# Fitting an antibody to the ImmR regulator

The starting design is an antibody Fv, modelled against the bacterial helix-turn-helix transcriptional regulator ImmR.

Target: MKYKVKIQELRKEKGLSQQELADKLNISQMMISKYENKSIDPSLERLVEIASILDVSLDELVEFNKIHDKYSKEIKNKW

Starting design: VH: QVQLQQPGAELVKPGASVKLSCKASGYFSKFEYIHWVKQRPGHGLEWIGEINPYNGKTNYNEKIQKKATLTADKSSSTAFMQLSSLTSEDSAVYYCARDKFGSGMSVWGAGTTVTVSS VL: DILLTQSPAILSVSPGERVSFSCRASQSVSAQLHWYQQRTNGSPRLLIKYAKRLASGIPSRFSGSGSGTDFTLSINSVESEDIANYYCQQSKKSPWTFGSGTKLEIK

Structure prediction before any mutation:
Amino acid sequence: MKYKVKIQELRKEKGLSQQELADKLNISQMMISKYENKSIDPSLERLVEIASILDVSLDELVEFNKIHDKYSKEIKNKW
Amino acid sequence: QVQLQQPGAELVKPGASVKLSCKASGYFSKFEYIHWVKQRPGHGLEWIGEINPYNGKTNYNEKIQKKATLTADKSSSTAFMQLSSLTSEDSAVYYCARDKFGSGMSVWGAGTTVTVSS
Amino acid sequence: DILLTQSPAILSVSPGERVSFSCRASQSVSAQLHWYQQRTNGSPRLLIKYAKRLASGIPSRFSGSGSGTDFTLSINSVESEDIANYYCQQSKKSPWTFGSGTKLEIK
């Protein structure tokens, strides 16, 4: 299972357009579009900024618990 | 935790100006806005404007006669609002409030009570 | 400007009752609607951000719902410390605007 960055879903939950989120980050709307369609991964600093704007934890932003549960089961089965 | 300190009261004469201060306990980042909100006795809350203290950008409530000038001093972590040409209708409590990333005004000062008396 | 209409102006309830506060926007603010509590002689305190998210340190008896133009703040079991004025505020379109407020009274 690949990690997932839930920028689009959380942005829409907050009622923000791509342009509005881009404005808050002081970047282009095209960059938000690239993050949302996964053509570019955000840097760690950018993830923290996005999580702060969307008022979520990093764990929620990347669906950490879902991925962690899968890896924990796989690790126990192999080791 | 960031706190906002405001003086408690200002007594001023009609026609004068007053400069209200709002001192933050921490430094400003590029994503922070300081908002100013007016509350007349027995009235609700009225947004005056905002300033990003990091870069000095301002946005004012254009539907209200512009009486306010917002400035900030990054080195002292202090935001200011100057009110000019005061009348009795400007007698109110003036709050400053911190908004980070547009997620709501999460920290408020105690407010400055401005009394305009002849 | 986006007008926020809060109704009723006064709510009077007994301790332990559920209460709901209404806020209607003159045009869609999507989910960019926030709720504040202001006790007598106090500063406003952020309760709910983005219509539904509980602010840090706010008791779980508070909740928010709505999107677009119709929003609700709820307290599922009112306590005496909840006596205050409650304001909605939108951040969708400048100038930012507040509702006229609803006063909560305890019988």

Each structure and each effect described here comes from computer prediction, with no experimental confirmation. H: and L: mark the binder's heavy and light chains, each numbered sequentially, and residues without a prefix belong to the target.

The light chain sits against K14, G15 and E20, and forms salt bridges with E13, D55 and E60 as well as E20. The heavy chain rests H:F31 on L25 and E49, and H:F101 on S52 and I53. Each mutant is made from, and compared with, the best design so far, called the reference.

## The light chain at K14 and G15

Problem: L:Y50, in CDR-L2, packs against K14. A colleague expects L:Y50Q to bind more poorly than the reference. Does the prediction agree?

Solution: Yes, and the substitution is dropped. The mutant has no reliable docked position. A tyrosine ring offers a broad face to lysine's hydrocarbon stem, which glutamine probably cannot match.

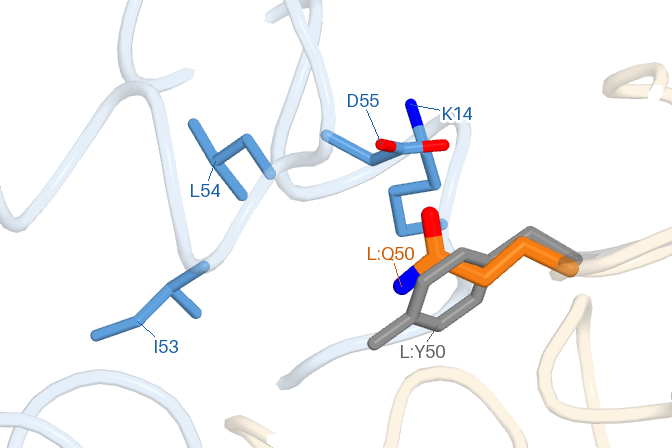
L:Y50Q laid onto the reference pose near K14, I53, L54 and D55, with the old side chain gray, the new one orange and target residues blue. Each close-up shows one of several predicted models, with close polar atoms joined by dashes; the text goes by what most predictions agree on, which may be fewer bonds.

Problem: L:S30, in CDR-L1, lies against the loop residue G15. Is L:S30T a predicted gain or loss for binding?

Solution: Seemingly a gain, and it becomes the reference. L:T30 keeps the packing and hydrogen-bonds to the G15 backbone. Glycine leaves its backbone accessible, and threonine's branching may hold the hydroxyl toward it.

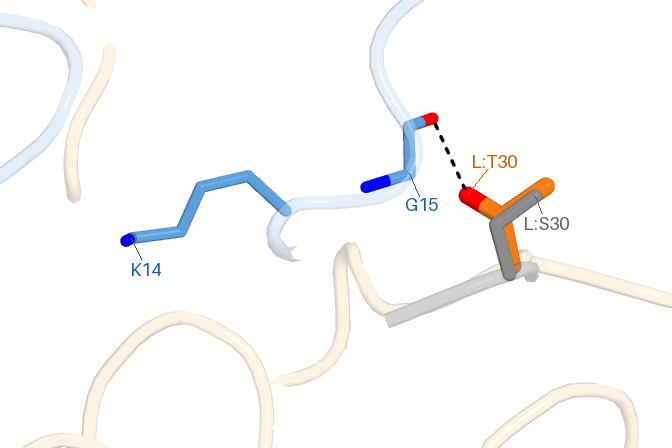
L:S30T beside K14 and G15.

Problem: L:Y50V puts a short, branched side chain where the ring meets K14. How would you summarise the consequence?

Solution: Greatly reduced predicted binding, so tyrosine stays. No dependable pose emerges, suggesting that hydrophobicity without the ring's reach is insufficient.

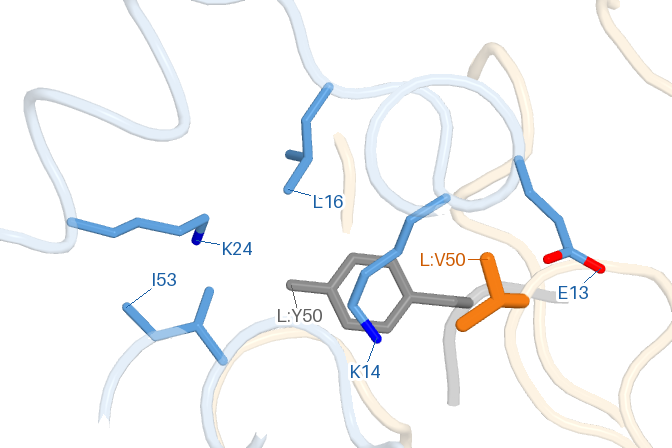
L:Y50V with E13, K14, L16, K24 and I53.

## CDR-H3 and the light-chain loops

Problem: H:G102, in CDR-H3, only grazes K24. Is the target expected to be bound less tightly after H:G102Q?

Solution: No, about equally tightly, and the reference stands. H:Q102 hydrogen-bonds to K24 through its own backbone, so the added side chain appears to contribute little.

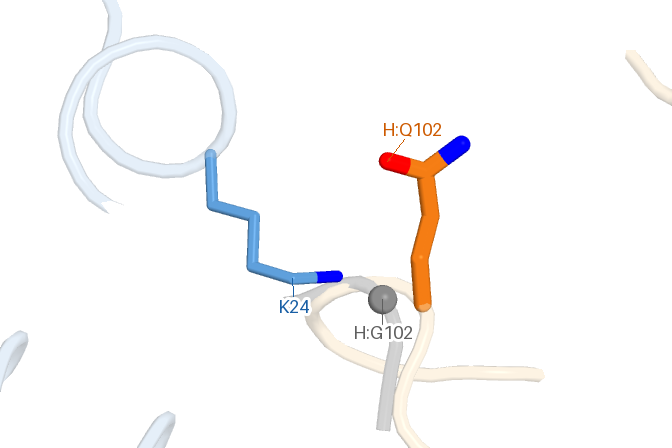
H:G102Q beside K24.

Problem: L:Y50M replaces the ring on K14 with a long, flexible, nonpolar chain. Is predicted binding diminished?

Solution: Yes, sharply, and the mutant is set aside. Its placement is uncertain. Length apparently cannot replace a flat, rigid ring.

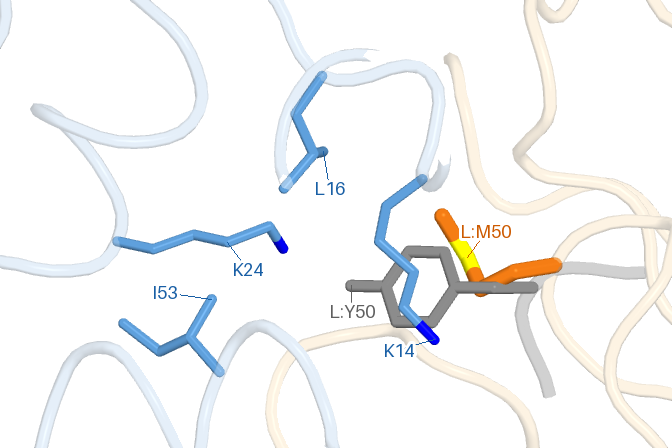
L:Y50M with K14, L16, K24 and I53.

Problem: H:F101 packs on S52 and I53, while H:Y54, H:S103 and H:S106 have no lasting target contact. Which word fits the predicted binding of H:Y54S + H:F101R + H:S103T + H:S106A, stronger or weaker?

Solution: Stronger, and all four are carried forward. H:R101 lies against K24 and bonds to it through its own backbone, despite their like charges. H:T103 packs on D55, H:F31 picks up I53, and H:S54 and H:A106 stay out of contact. The broader coverage may help, but no single substitution can be credited.

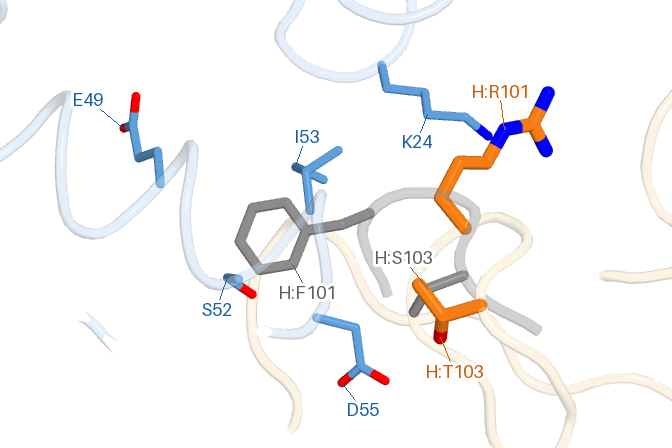
H:F101R and H:S103T with K24, E49, S52, I53 and D55.

Problem: H:K100 brushes S52, while H:M105 and L:S91 make no steady contact. My colleague suspects that H:K100R + H:M105F + L:S91Q binds more poorly. Is that the prediction?

Solution: No, it is predicted to bind more strongly and becomes the reference. H:R100 hydrogen-bonds to the side chain and backbone of S52 and forms a salt bridge with D55. Arginine's wide guanidinium group suits such clustered oxygens. H:F105 and L:Q91 remain off the target, though they could help indirectly.

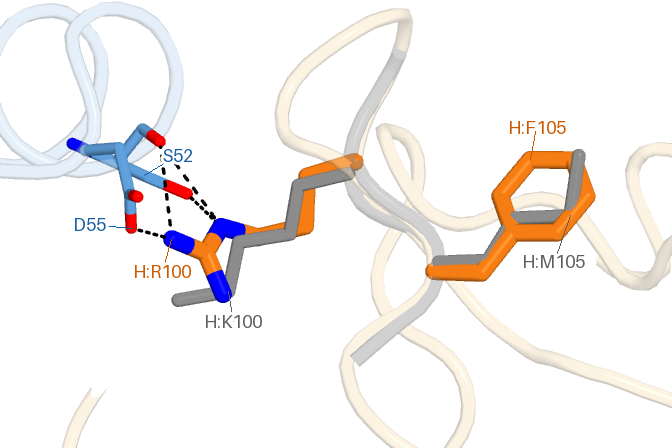
H:K100R and H:M105F with S52 and D55.

Problem: L:A31, in CDR-L1, packs on K14. Would you call L:A31M a gain or a loss?

Solution: Seemingly a wash in predicted binding, so alanine stays. Methionine touches G15 as well as K14, but the extra contact brings no evident benefit.

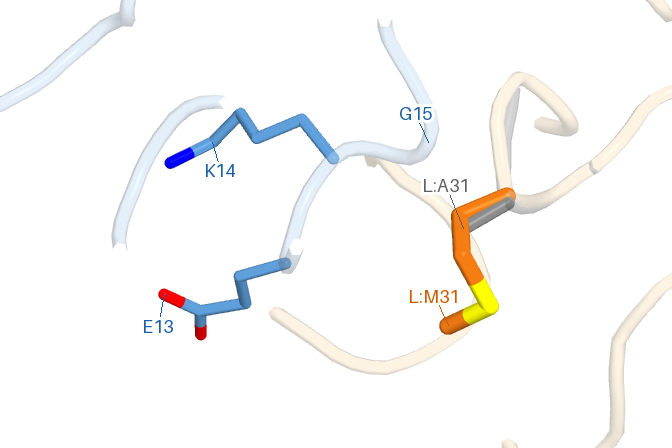
L:A31M with E13, K14 and G15.

## The surface around E20 and K24

Problem: H:F31 covers L25, E49 and I53. H:R101 lies on K24, hydrogen-bonding with it and with the D23 backbone, and L:K92 forms a salt bridge with E20. What is the consequence of H:F31L + H:R101N + L:K92T?

Solution: Reduced predicted binding, so none is kept. H:L31 loses L25, H:N101 holds K24 but releases D23, and L:T92 scarcely reaches E20. H:T103 and L:Y50 gain contacts with I53, which apparently do not compensate. The individual costs cannot be separated.

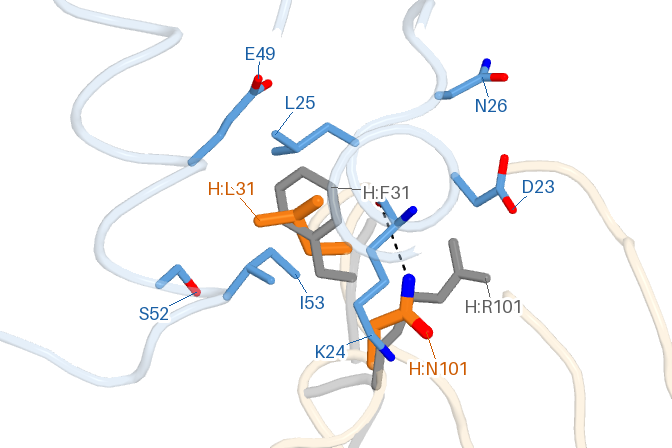
H:F31L and H:R101N with D23, K24, L25, N26, E49, S52 and I53.

Problem: H:K30 pairs with E49, H:R101 meets D23 and K24, and L:K92 pairs with E20. Will the modelled grip be looser after H:K30N + H:R101E + L:K92S?

Solution: Yes, and the reference stands. The binder docks differently: H:N30 bonds to D41, H:E101 bonds to Y35 and S43 and packs against R46, and L:S92 grazes S28 and M30. Removing so much positive charge may undermine the original fit to an acid-rich surface.

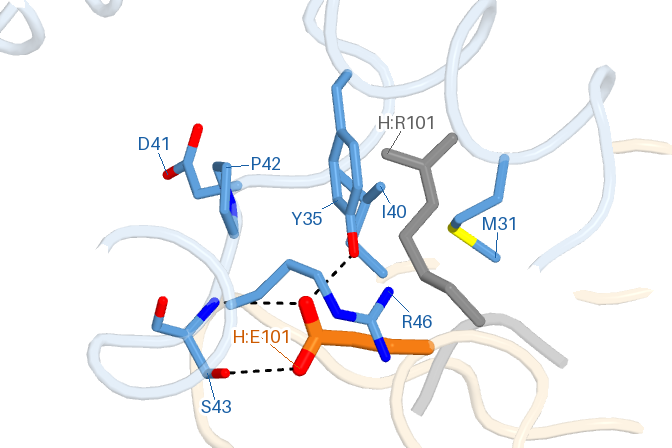
H:R101E, with the old binder laid onto the new pose, near M31, Y35, I40, D41, P42, S43 and R46.

Problem: H:R101 meets D23 and K24, while L:A31 and L:Y50 both pack on K14. Is predicted binding diminished in H:R101D + L:A31L + L:Y50G?

Solution: Yes, severely, and all three are discarded. The model finds no convincing pose. Losing the tyrosine could suffice, judging by its single mutants, so this says little about the other substitutions.

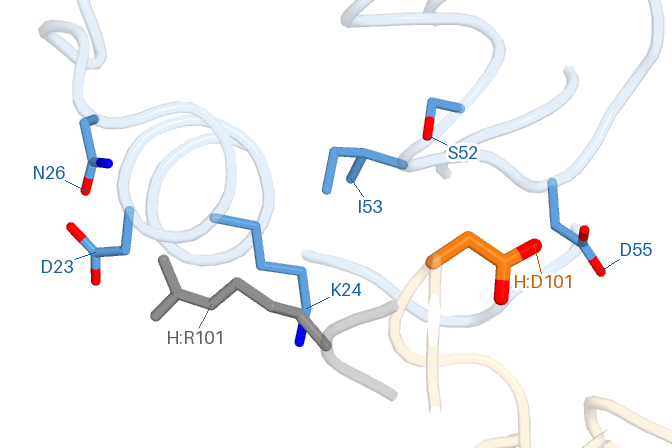
H:R101D laid onto the reference pose near D23, K24, N26, S52, I53 and D55.

Problem: L:Y50R swaps the ring on K14 for a long, positive side chain. Is predicted binding stronger or weaker?

Solution: Much weaker, with no trustworthy pose, so tyrosine stays. Repulsion from K14 may contribute, but neutral replacements also lose, making the missing ring the likelier common cause.

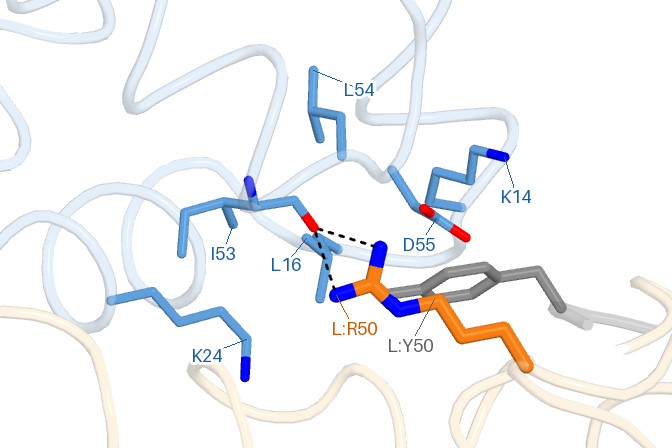
L:Y50R with K14, L16, K24, I53, L54 and D55.

Problem: H:G102 skims K24, and L:K92 pairs with E20. L:Q32 packs on L16 and hydrogen-bonds to E20 and the G15 backbone. Is my colleague right to expect poorer binding from H:G102E + L:Q32W + L:K92H?

Solution: Yes, predicted binding is far poorer, and the set is dropped. No pose is well supported. Bulky tryptophan and mostly neutral histidine plausibly disrupt the polar network at E20, though neither is tested alone.

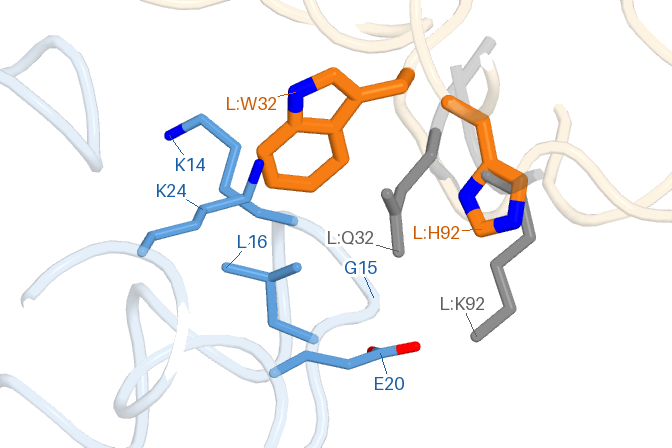
L:Q32W and L:K92H with K14, G15, L16, E20 and K24.

## CDR-L2 and CDR-H1

Problem: L:R53 forms salt bridges with E13 and E60 but sits near the like-charged K14. Is L:R53L a gain or a loss?

Solution: Seemingly neither, as predicted binding is comparable, and arginine stays. Leucine packs on E13, while H:K30 gains packing on E49. New packing and relief from repulsion may offset the lost salt bridges.

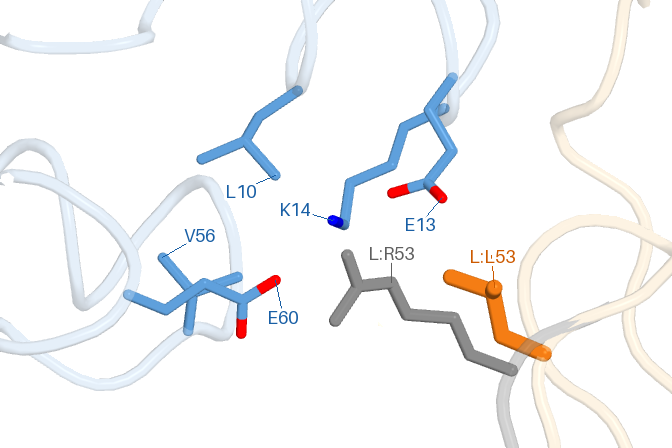
L:R53L with L10, E13, K14, V56 and E60.

Problem: H:Y33, in CDR-H1, has no steady contact with the target. How would you sum up the effect of H:Y33L?

Solution: Enhanced predicted binding, and it becomes the reference. Leucine makes no steady contact either, and H:R101 loses its packing on K24. The contacts do not explain this gain.

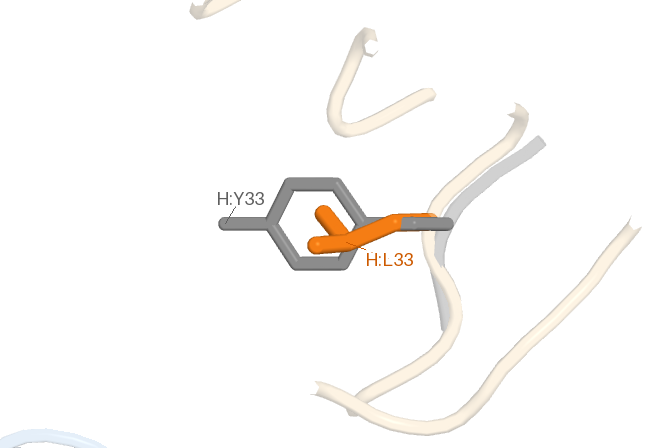
H:Y33L, with no target residue close enough to be drawn.

Problem: L:R53V puts a short side chain in place of the arginine that bridges E13 and E60 beside K14. Is the target expected to be bound less tightly?

Solution: Yes, far less tightly, so arginine stays. Valine makes no lasting contact, and H:F31 loses L25, although L:K49 gains packing on D55. Since leucine is tolerated, reaching E13 may matter more than charge.

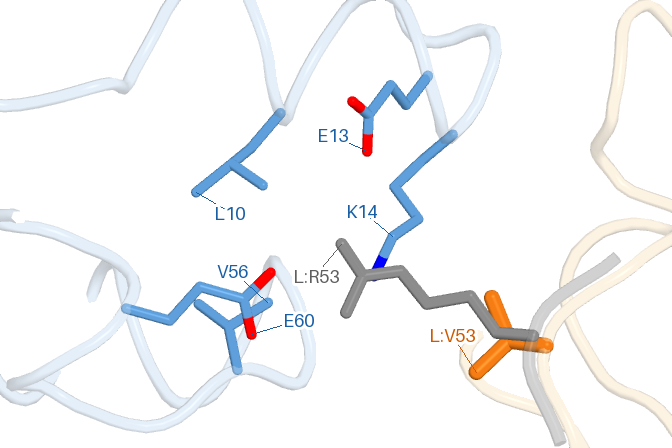
L:R53V with L10, E13, K14, V56 and E60.

## What the target wants

The best design carries H:Y33L + H:Y54S + H:K100R + H:F101R + H:S103T + H:M105F + H:S106A + L:S30T + L:S91Q. Its predicted binding is far better than the start's, with moderate confidence in the modelled interface.

Final design: VH: QVQLQQPGAELVKPGASVKLSCKASGYFSKFELIHWVKQRPGHGLEWIGEINPSNGKTNYNEKIQKKATLTADKSSSTAFMQLSSLTSEDSAVYYCARDRRGTGFAVWGAGTTVTVSS VL: DILLTQSPAILSVSPGERVSFSCRASQSVTAQLHWYQQRTNGSPRLLIKYAKRLASGIPSRFSGSGSGTDFTLSINSVESEDIANYYCQQQKKSPWTFGSGTKLEIK

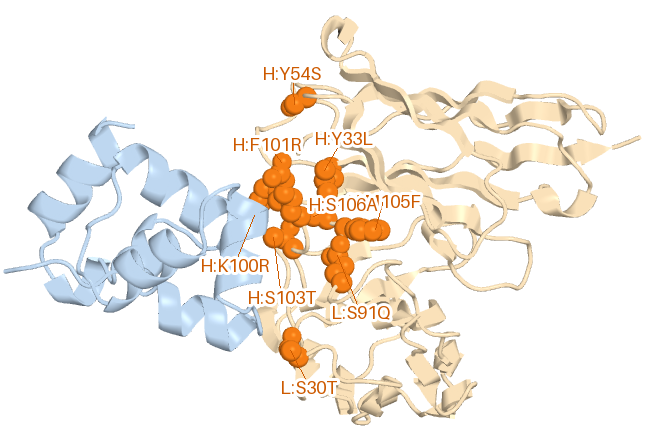
The whole final complex, with the target pale blue, the binder pale orange and side chains that differ from the start as orange spheres.

The predictions favor tyrosine at L:50 against K14 most clearly, though no other aromatic residue is tried there. They also favor threonine at L:30 for the G15 backbone, a side chain at L:53 long enough to reach E13, and leucine over tyrosine at H:33.

Other preferences rest on grouped substitutions or unchanged contacts and are less certain. They include H:F31 over L25 and I53, H:R100 at S52 and D55, H:R101 at K24, H:T103 at D55, and L:Q32 at G15 and E20. Lysines at H:30, L:49 and L:92 complement E49, D55 and E20, respectively.

Larger side chains at L:31 or H:102 bring no predicted gain. The predictions argue against removing the L:Y50 ring, shortening L:53 to valine, or stripping several positive charges at once.